The target is a carrier domain-containing protein from Drancourtella sp. An12, possibly a single domain of it: MVFMTVQEAKEDIIQSIIKITETEAEVTENTEVVHGLGLASMEVFMLLGELEDIYGIDLSPKMVEHVKTVGELCNIIIDRLRG

The starting binder is a nanobody, numbered sequentially along its chain: QVQLVESGGGLVQAGGSLRLSCAASGRTSSIKATGWFRQAQGKEREFVATIRWITGRTYYTNSVKGRFTISRDDATNTVYLQMNSLKPEDTAIYYCAAIVRFIIGVISSVSAYDYWGQGTQVTVSS

Computed backbone of the complex, before any changes:
């Protein structure tokens, strides 16, 4: 039996964020979503929309309004995937 | 809709090599992972290998580790299975399969895969 772990899921999400934003910055769980990724307001909404599409989940503004870091965003996505 | 077409199967002597291809078409942007399963006559379809499209991370069943390599060409949406040091027990129909939903947990189950190719025969003679 072969498994995908939660940690591997976080790595996948981080790689998706890097691809979507085309950031040159280092991205880790501690990276701040807005300032650490160098995103304008519209780019944040586009990132969330693309993550919704990739992972087949709903990321309403209320779910993410208090999210500061990439790690927190990953946890929300993973919680939605695991349901 | 995603369509998967396998190619590269055939007859090869034990110790030989073969490279399988899986070309994806249709809504390929939805694909999260592509893998290979195989089914020997009289047996259930079993997991061989999977590659995740975003990260390139690979997963293998134990019996093929070190002998088989799964890879992906982003430009052509094609996934390959390089099979080296082939054994008669590798004889099977090889199926390409794709996951279009992101999942955490078991990826070696046939139920994790949403789309399947028609299969290509690999026969390894002694």
């Amino acid at each position: 039996m072969v498994f995908m772990t939660v940690q591997e899921a976080k790595e996948d999400i981080i790689q998706s964020i890097i691809k979507i934003t085309e950031t040159e910055a280092e991205v880790t769980e501690n990276t701040e979503v807005v300032h650490g990724l160098g995103l304008a307001s519209m780019e944040v909404f586009m990132l969330l929309g693309e993550l919704e599409d990739i992972y087949g989940i709903d990321l309403s503004p209320k779910m993410v309004e208090h999210v500061k870091t990439v790690g927190e965003l990953c946890n929300i996505i993973i919680d939605r995937l695991r349901g | 809709q995603v369509q998967l077409v396998e190619s590269g199967g055939g007859l090869v002597q034990a110790g030989g090599s073969l490279r399988l291809s899986c070309a994806a078409s249709g809504r390929t942007s939805s694909i999260k992972a592509t893998g290979w399963f195989r089914q020997a006559q009289g047996k259930e379809r079993e997991f061989v290998a999977t590659i995740r499209w975003i990260t390139g991370r690979t997963y293998y069943t134990n019996s093929v580790k070190g002998r088989f390599t799964i890879s992906r060409d982003d430009a052509t949406n094609t996934v390959y299975l390089q099979m080296n040091s082939l054994k008669p027990e590798d004889t099977a129909i090889y199926y390409c399969a794709a996951i279009v939903r992101f999942i955490i947990g078991v990826i070696s189950s046939v139920s994790a895969y949403d789309y399947w190719g028609q299969g290509t025969q690999v026969t390894v003679s002694s």

The site combines the target's N-terminal loop, M1 to T5, with neighboring helices. These present acidic E8, E11 and D12 alongside hydrophobic A9, I78 and L81. The binder's CDR2 faces the acidic patch, while CDR3 covers the hydrophobic one and runs along the loop. All structures and outcomes here come from prediction, not from measurement. Substitutions always refer to the binder, and each candidate is compared with the current lead, initially the starting design.

The first candidate carries I104L and S109P in CDR3. I104 rests against target T5, V6, A9, I78, L81 and R82, while S109 has no steady contact. The pair is predicted to weaken binding and is dropped. No reliable pose emerges. Proline may constrain the loop, or leucine may fit differently, but the effects cannot be separated.

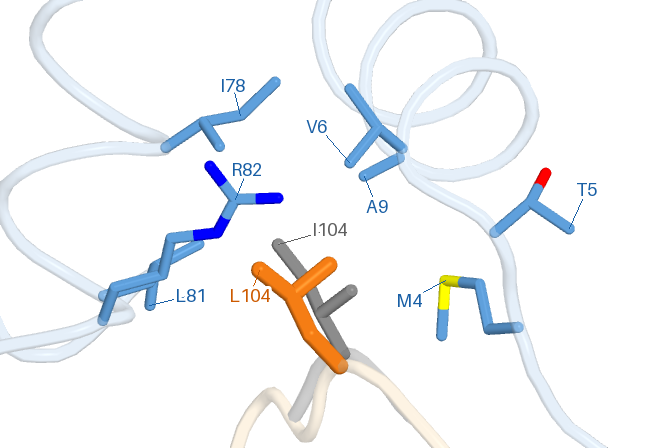
I104L near target A9, I78 and L81, with the old side chain gray, the new one orange and target residues blue. These views use one predicted model apiece and draw its polar contacts as dashes; the text goes by what most predictions agree on, which may be fewer bonds.

Y59F alters a CDR2 tyrosine that touches target V2 and hydrogen-bonds to target E8. This single substitution is predicted to impair binding severely, and the model can no longer place the binder with confidence. Phenylalanine keeps the ring and lacks only the hydroxyl, so the bond to E8 is probably important.

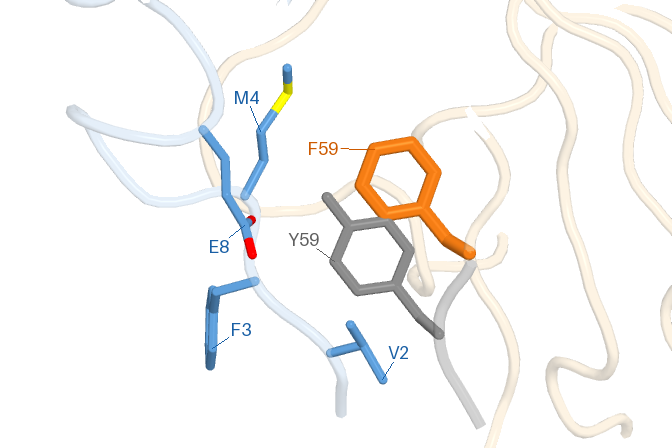
Y59F with target V2, M4 and E8.

The next candidate combines I54L, Y59S and G105S. Binder I54 lies against target Q15 and S16, Y59 bonds to target E8, and the backbone of G105 pairs with that of target M4. Together they are predicted to weaken binding greatly, leaving no dependable pose. Serine at 59 is probably too short to reach E8, although the other substitutions may contribute.

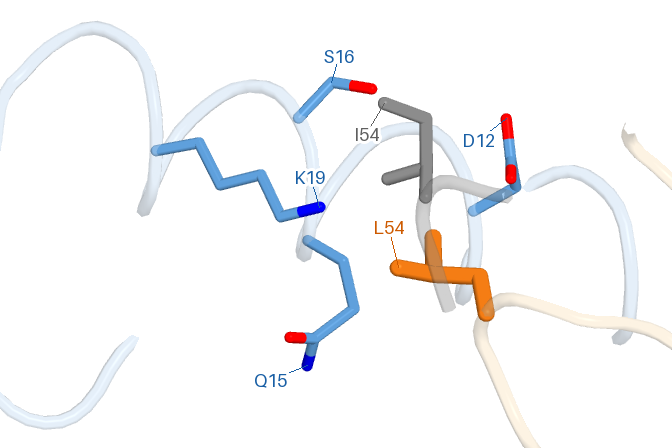
I54L with target D12, Q15, S16 and K19.

F102M and I107W both fall in CDR3. F102 nestles among target M4, A9, D12, Y55 and L81, while I107 touches target V2 and hydrogen-bonds to it backbone to backbone. The candidate is predicted to impair binding sharply, and its placement is uncertain. Flexible methionine may fill the ring's space poorly, or tryptophan may crowd the target's loop.

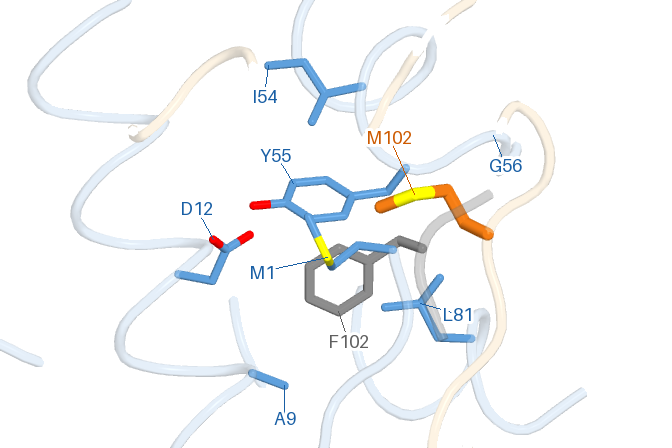
F102M with target A9, D12, Y55 and L81.

I54Y replaces the binder side chain beside target Q15 and S16, and S108I removes a serine that touches target M1 and V2 and bonds to the V2 backbone. These substitutions are predicted to weaken binding. Without a trustworthy pose, extra bulk at 54 and the lost hydroxyl at 108 are both plausible causes.

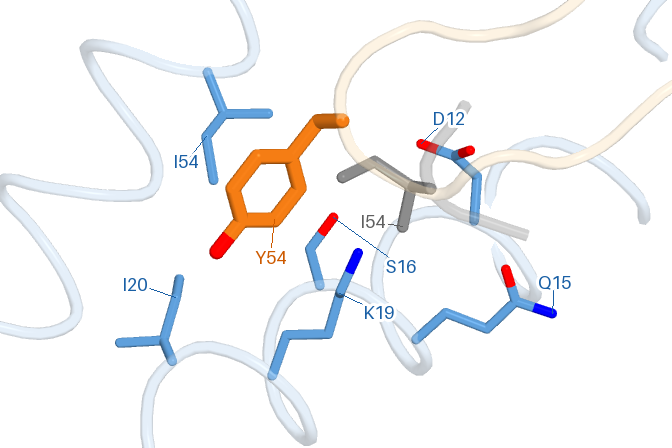
I54Y with target Q15, S16 and K19.

Another candidate brings together R52Y, T55K and V106F. R52 touches target M4 and forms a salt bridge with target D12, T55 meets target D12 and Q15, and V106 meets target M1 and F3. The combination is predicted to impair binding heavily and yields no convincing complex. Tyrosine cannot supply arginine's charge, and a lysine nearby need not restore the bridge, though the larger side chain at 106 could also interfere.

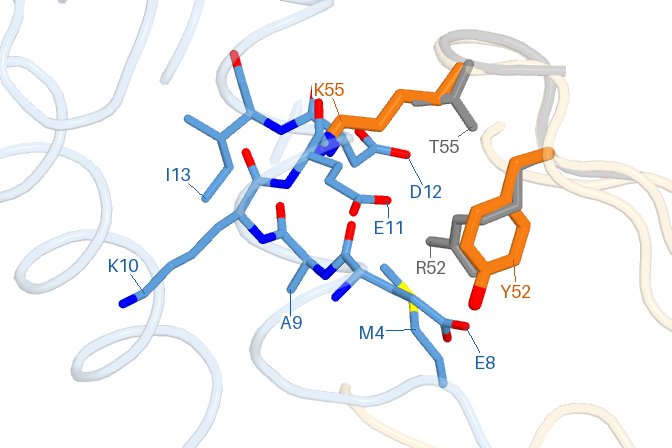
R52Y and T55K, overlaid on the lead's pose, near target M4, E8 and D12.

D114N neutralizes a CDR3 aspartate with no steady target contact. Predicted binding is essentially unchanged, so the current lead stays. The asparagine makes no contact either, suggesting that this charge matters little, even against an acidic site.

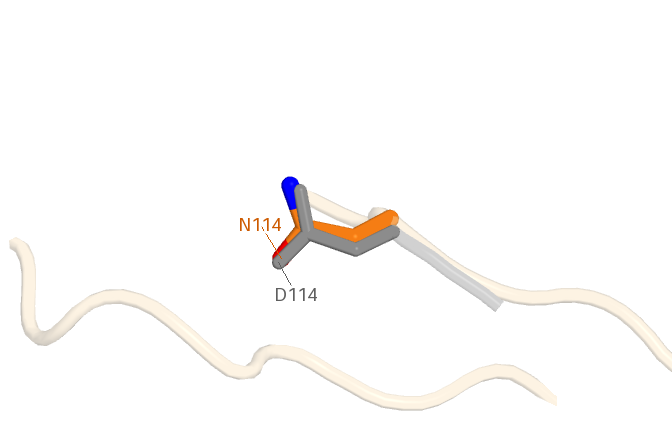
D114N, with no target residue close enough to show.

K32Q, G56S and I104L span all three CDRs. K32 leans on target I54 and hydrogen-bonds to its backbone, G56 has no steady contact, and I104 covers the patch around target A9, I78 and L81. This candidate is predicted to strengthen binding and becomes the current lead. Q32 keeps the hydrogen bond, S56 makes no steady contact, and L104 only grazes the patch. Binder S108 also gains a backbone-to-backbone bond with target V2, so CDR3 may have settled better along the loop. No single substitution can take the credit, but leucine at 104 is evidently tolerated here, which casts suspicion on the earlier proline.

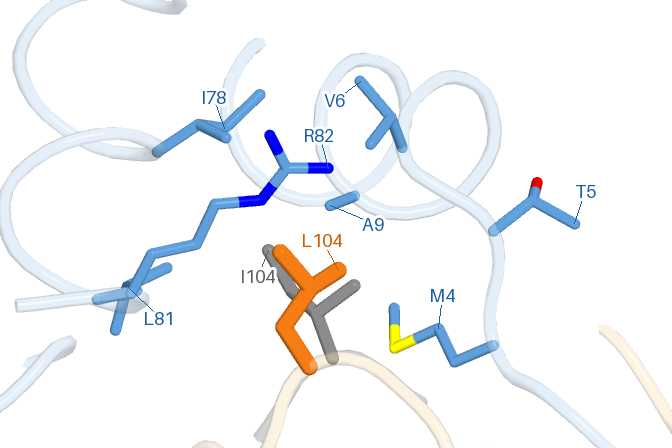
I104L with target M4, A9, I78 and L81.

G105A and V106L enlarge adjacent CDR3 residues, the glycine paired with the backbone of target M4 and the valine touching target M1 and F3. They are predicted to weaken binding markedly, and no clear pose survives. Glycine permits backbone angles that other residues resist, while valine favors an extended chain, so either change could disturb the pairing.

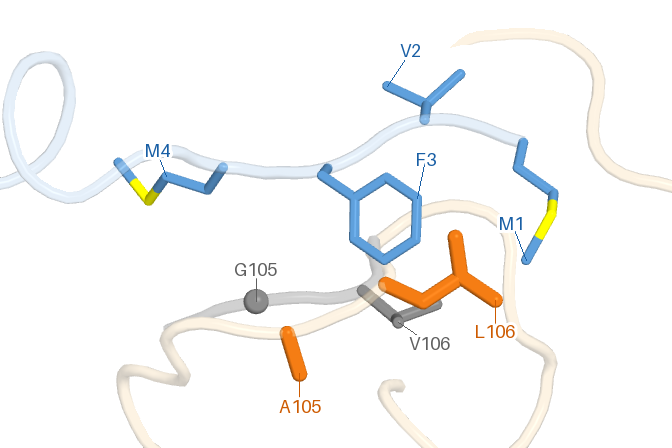
G105A and V106L along target M1 to M4.

W53E replaces a CDR2 tryptophan that has no steady contact with the target. It is predicted to impair binding and is discarded. The glutamate makes no contact either, so contacts do not explain the result. Tryptophan may support the loop's shape, or a negative charge may be unwelcome near the acidic patch.

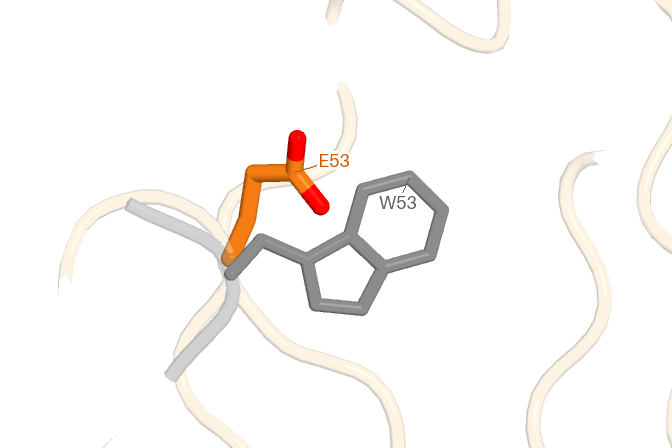
W53E, with no target residue within drawing range.

V106L is next paired with I107A. V106 touches target M1 and F3, while I107 lies against target V2 and F3 and bonds to the V2 backbone. This pairing is predicted to weaken binding substantially, with no credible pose. Alanine gives up hydrophobic surface, but V106L appears in both this setback and the one with G105A, so it remains a suspect too.

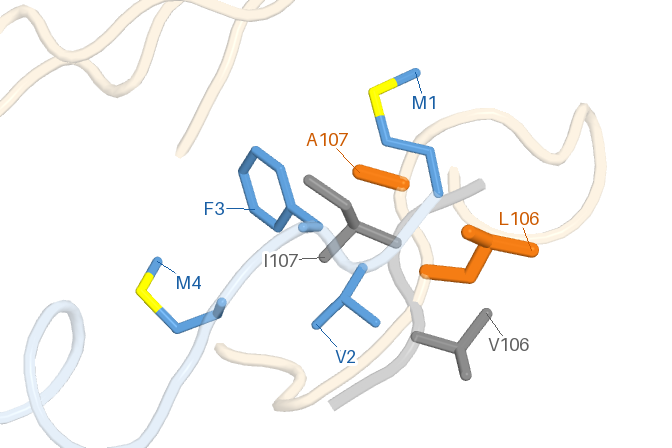
V106L and I107A beside target M1, V2 and F3.

R57G removes the CDR2 arginine that forms salt bridges with target E8 and E11, while S108D replaces the serine bonded to the backbone of target V2. The candidate is predicted to impair binding greatly, and its pose is unresolved. Removing a positive charge and adding a negative one probably both suit this acidic site poorly.

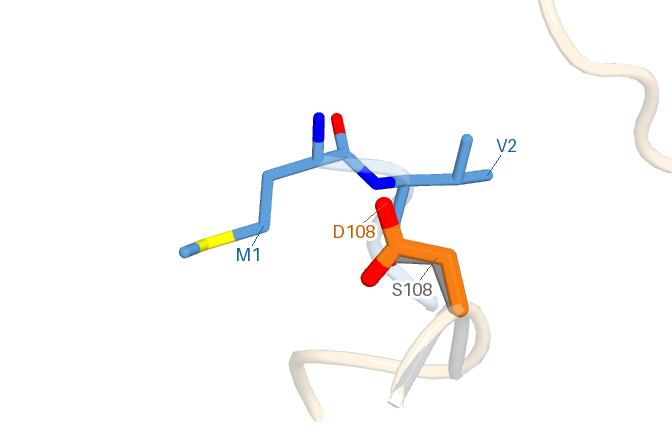
S108D, overlaid on the lead's pose, beside target M1 and V2.

I103N and A112N put polar side chains into CDR3, where I103 just brushes target M4 and A112 has no steady contact. The two are predicted to improve binding, and both pass into the current lead. Neither asparagine contacts the target steadily, but neighboring L104 now rests on target L81. An indirect adjustment of the loop is plausible, though which substitution produces it is unknown.

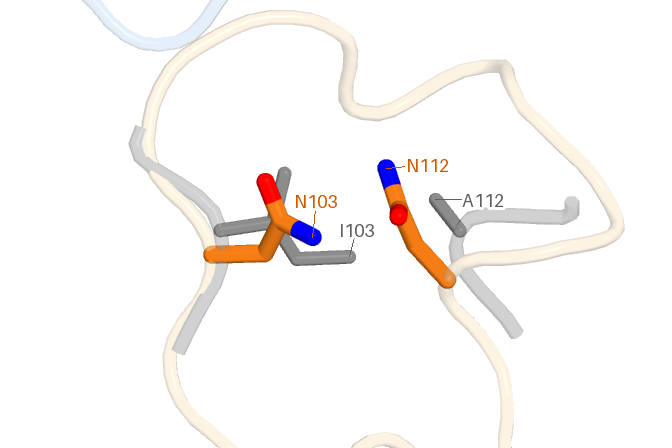
I103N and A112N, with no target residue near enough to draw.

R57K and L104S alter the arginine bridging target E8 and E11 and the leucine on target L81. The candidate is predicted to weaken binding drastically and cannot be placed reliably. Lysine keeps the charge but lacks arginine's broad hydrogen-bonding group, and serine offers little to a hydrophobic patch. Either could account for the loss.

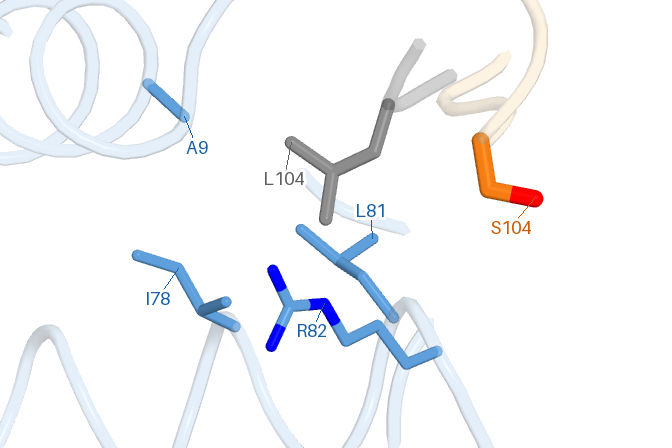
L104S, overlaid on the lead's pose, with target A9, I78, L81 and R82.

I54R, R57N and G105I come next. Binder I54 now touches target D12, Q15 and K19, R57 bridges target E8 and E11, and G105 pairs with target M4. This set is predicted to impair binding severely, again without a usable pose. Asparagine cannot form salt bridges, arginine at 54 would sit near positively charged K19, and isoleucine may strain the backbone at 105.

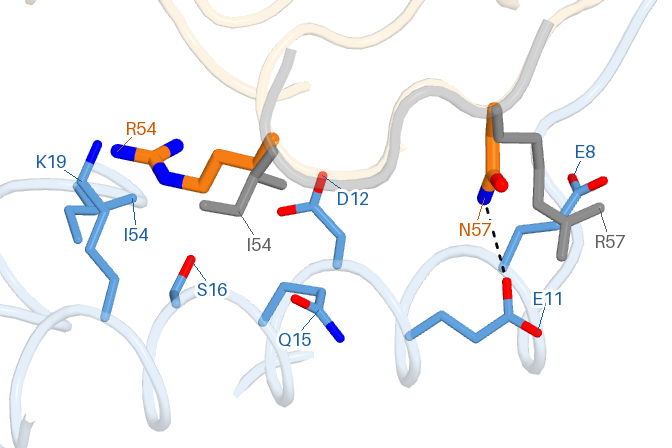
I54R and R57N near target E8, E11, D12 and K19.

I99S changes a residue at the start of CDR3 with no steady target contact. On its own, it is predicted to strengthen binding, and the candidate becomes the current lead. S99 makes no steady contact either, but binder I107 gains contact with target F3. The smaller side chain may let the loop sit more snugly.

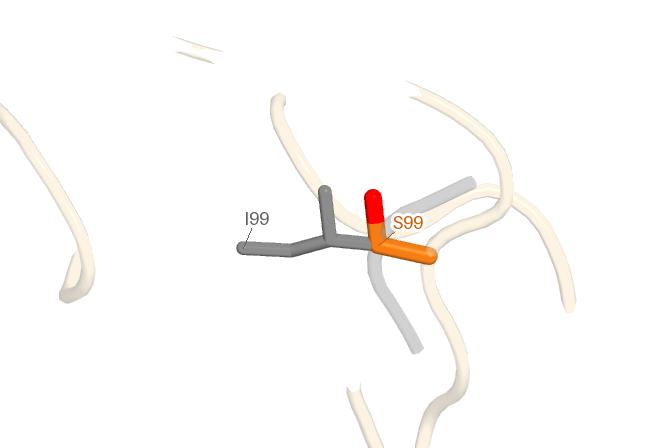
I99S, with no target residue close enough to appear.

F102Y, G105A and I107L are all chemically conservative. F102 sits among target M4, A9, D12, Y55 and L81, G105 pairs with target M4, and I107 bonds to target V2 while touching V2, F3 and M4. Together they are predicted to weaken binding considerably, leaving the pose in doubt. An added hydroxyl, an added methyl or a shifted branch could each disrupt a close fit.

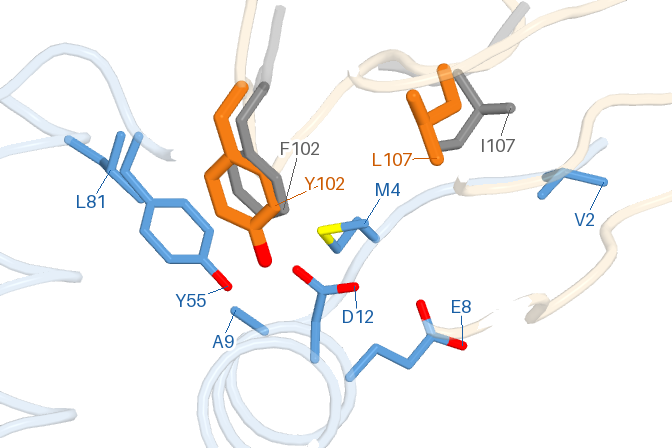
F102Y and I107L with target V2, M4, Y55 and L81.

Q32W and L104M replace the glutamine bonded to the backbone of target I54 and the leucine resting on target L81. The pair is predicted to impair binding strongly and is set aside. W32 lies against target I54 and Y55 but loses the hydrogen bond, while M104 trades L81 for target V6, A9 and I78. Binder T55 also gains a hydrogen bond to target D12. These new contacts apparently fail to compensate for what is lost.

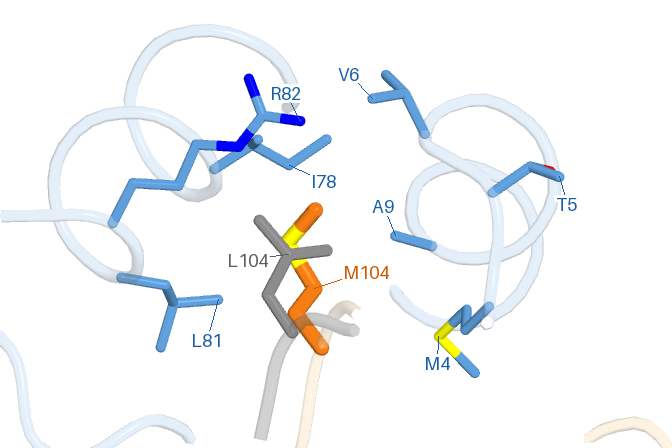
L104M with target V6, A9, I78 and L81.

The best design overall carries K32Q, G56S, I99S, I103N, I104L and A112N. It has a confidently modelled interface and is predicted to bind far more strongly than the starting nanobody: QVQLVESGGGLVQAGGSLRLSCAASGRTSSIQATGWFRQAQGKEREFVATIRWITSRTYYTNSVKGRFTISRDDATNTVYLQMNSLKPEDTAIYYCAASVRFNLGVISSVSNYDYWGQGTQVTVSS

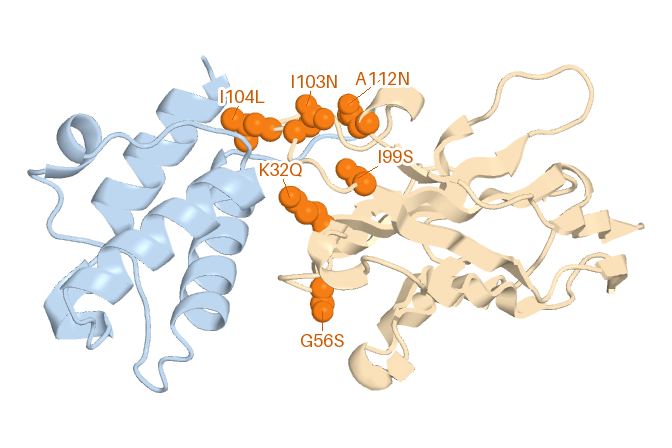
The final complex, with the target pale blue, the binder pale orange and side chains that differ from the start as orange spheres.

Against this target, the predictions favor a CDR2 that complements the acidic helix: arginines at 52 and 57 for target D12, E8 and E11, and tyrosine at 59 with its hydroxyl reaching E8. In CDR3, they favor phenylalanine at 102 and a branched hydrophobic residue at 104 near target L81, followed by G105, V106, I107 and S108 lying along the target's N-terminal loop. Position 32 appears to suit a side chain that can hydrogen-bond to the backbone of target I54. Apart from Y59, these preferences rest on modelled contacts and combined substitutions, so they are less certain individually.

The predictions argue against removing the CDR2 arginines or the Y59 hydroxyl, replacing W53 with glutamate, or reshaping residues 105 to 108, even conservatively. They favor refinement beside the contact surface, with serine at 99 and the asparagine pair at 103 and 112, which may help the contacting residues settle against the target.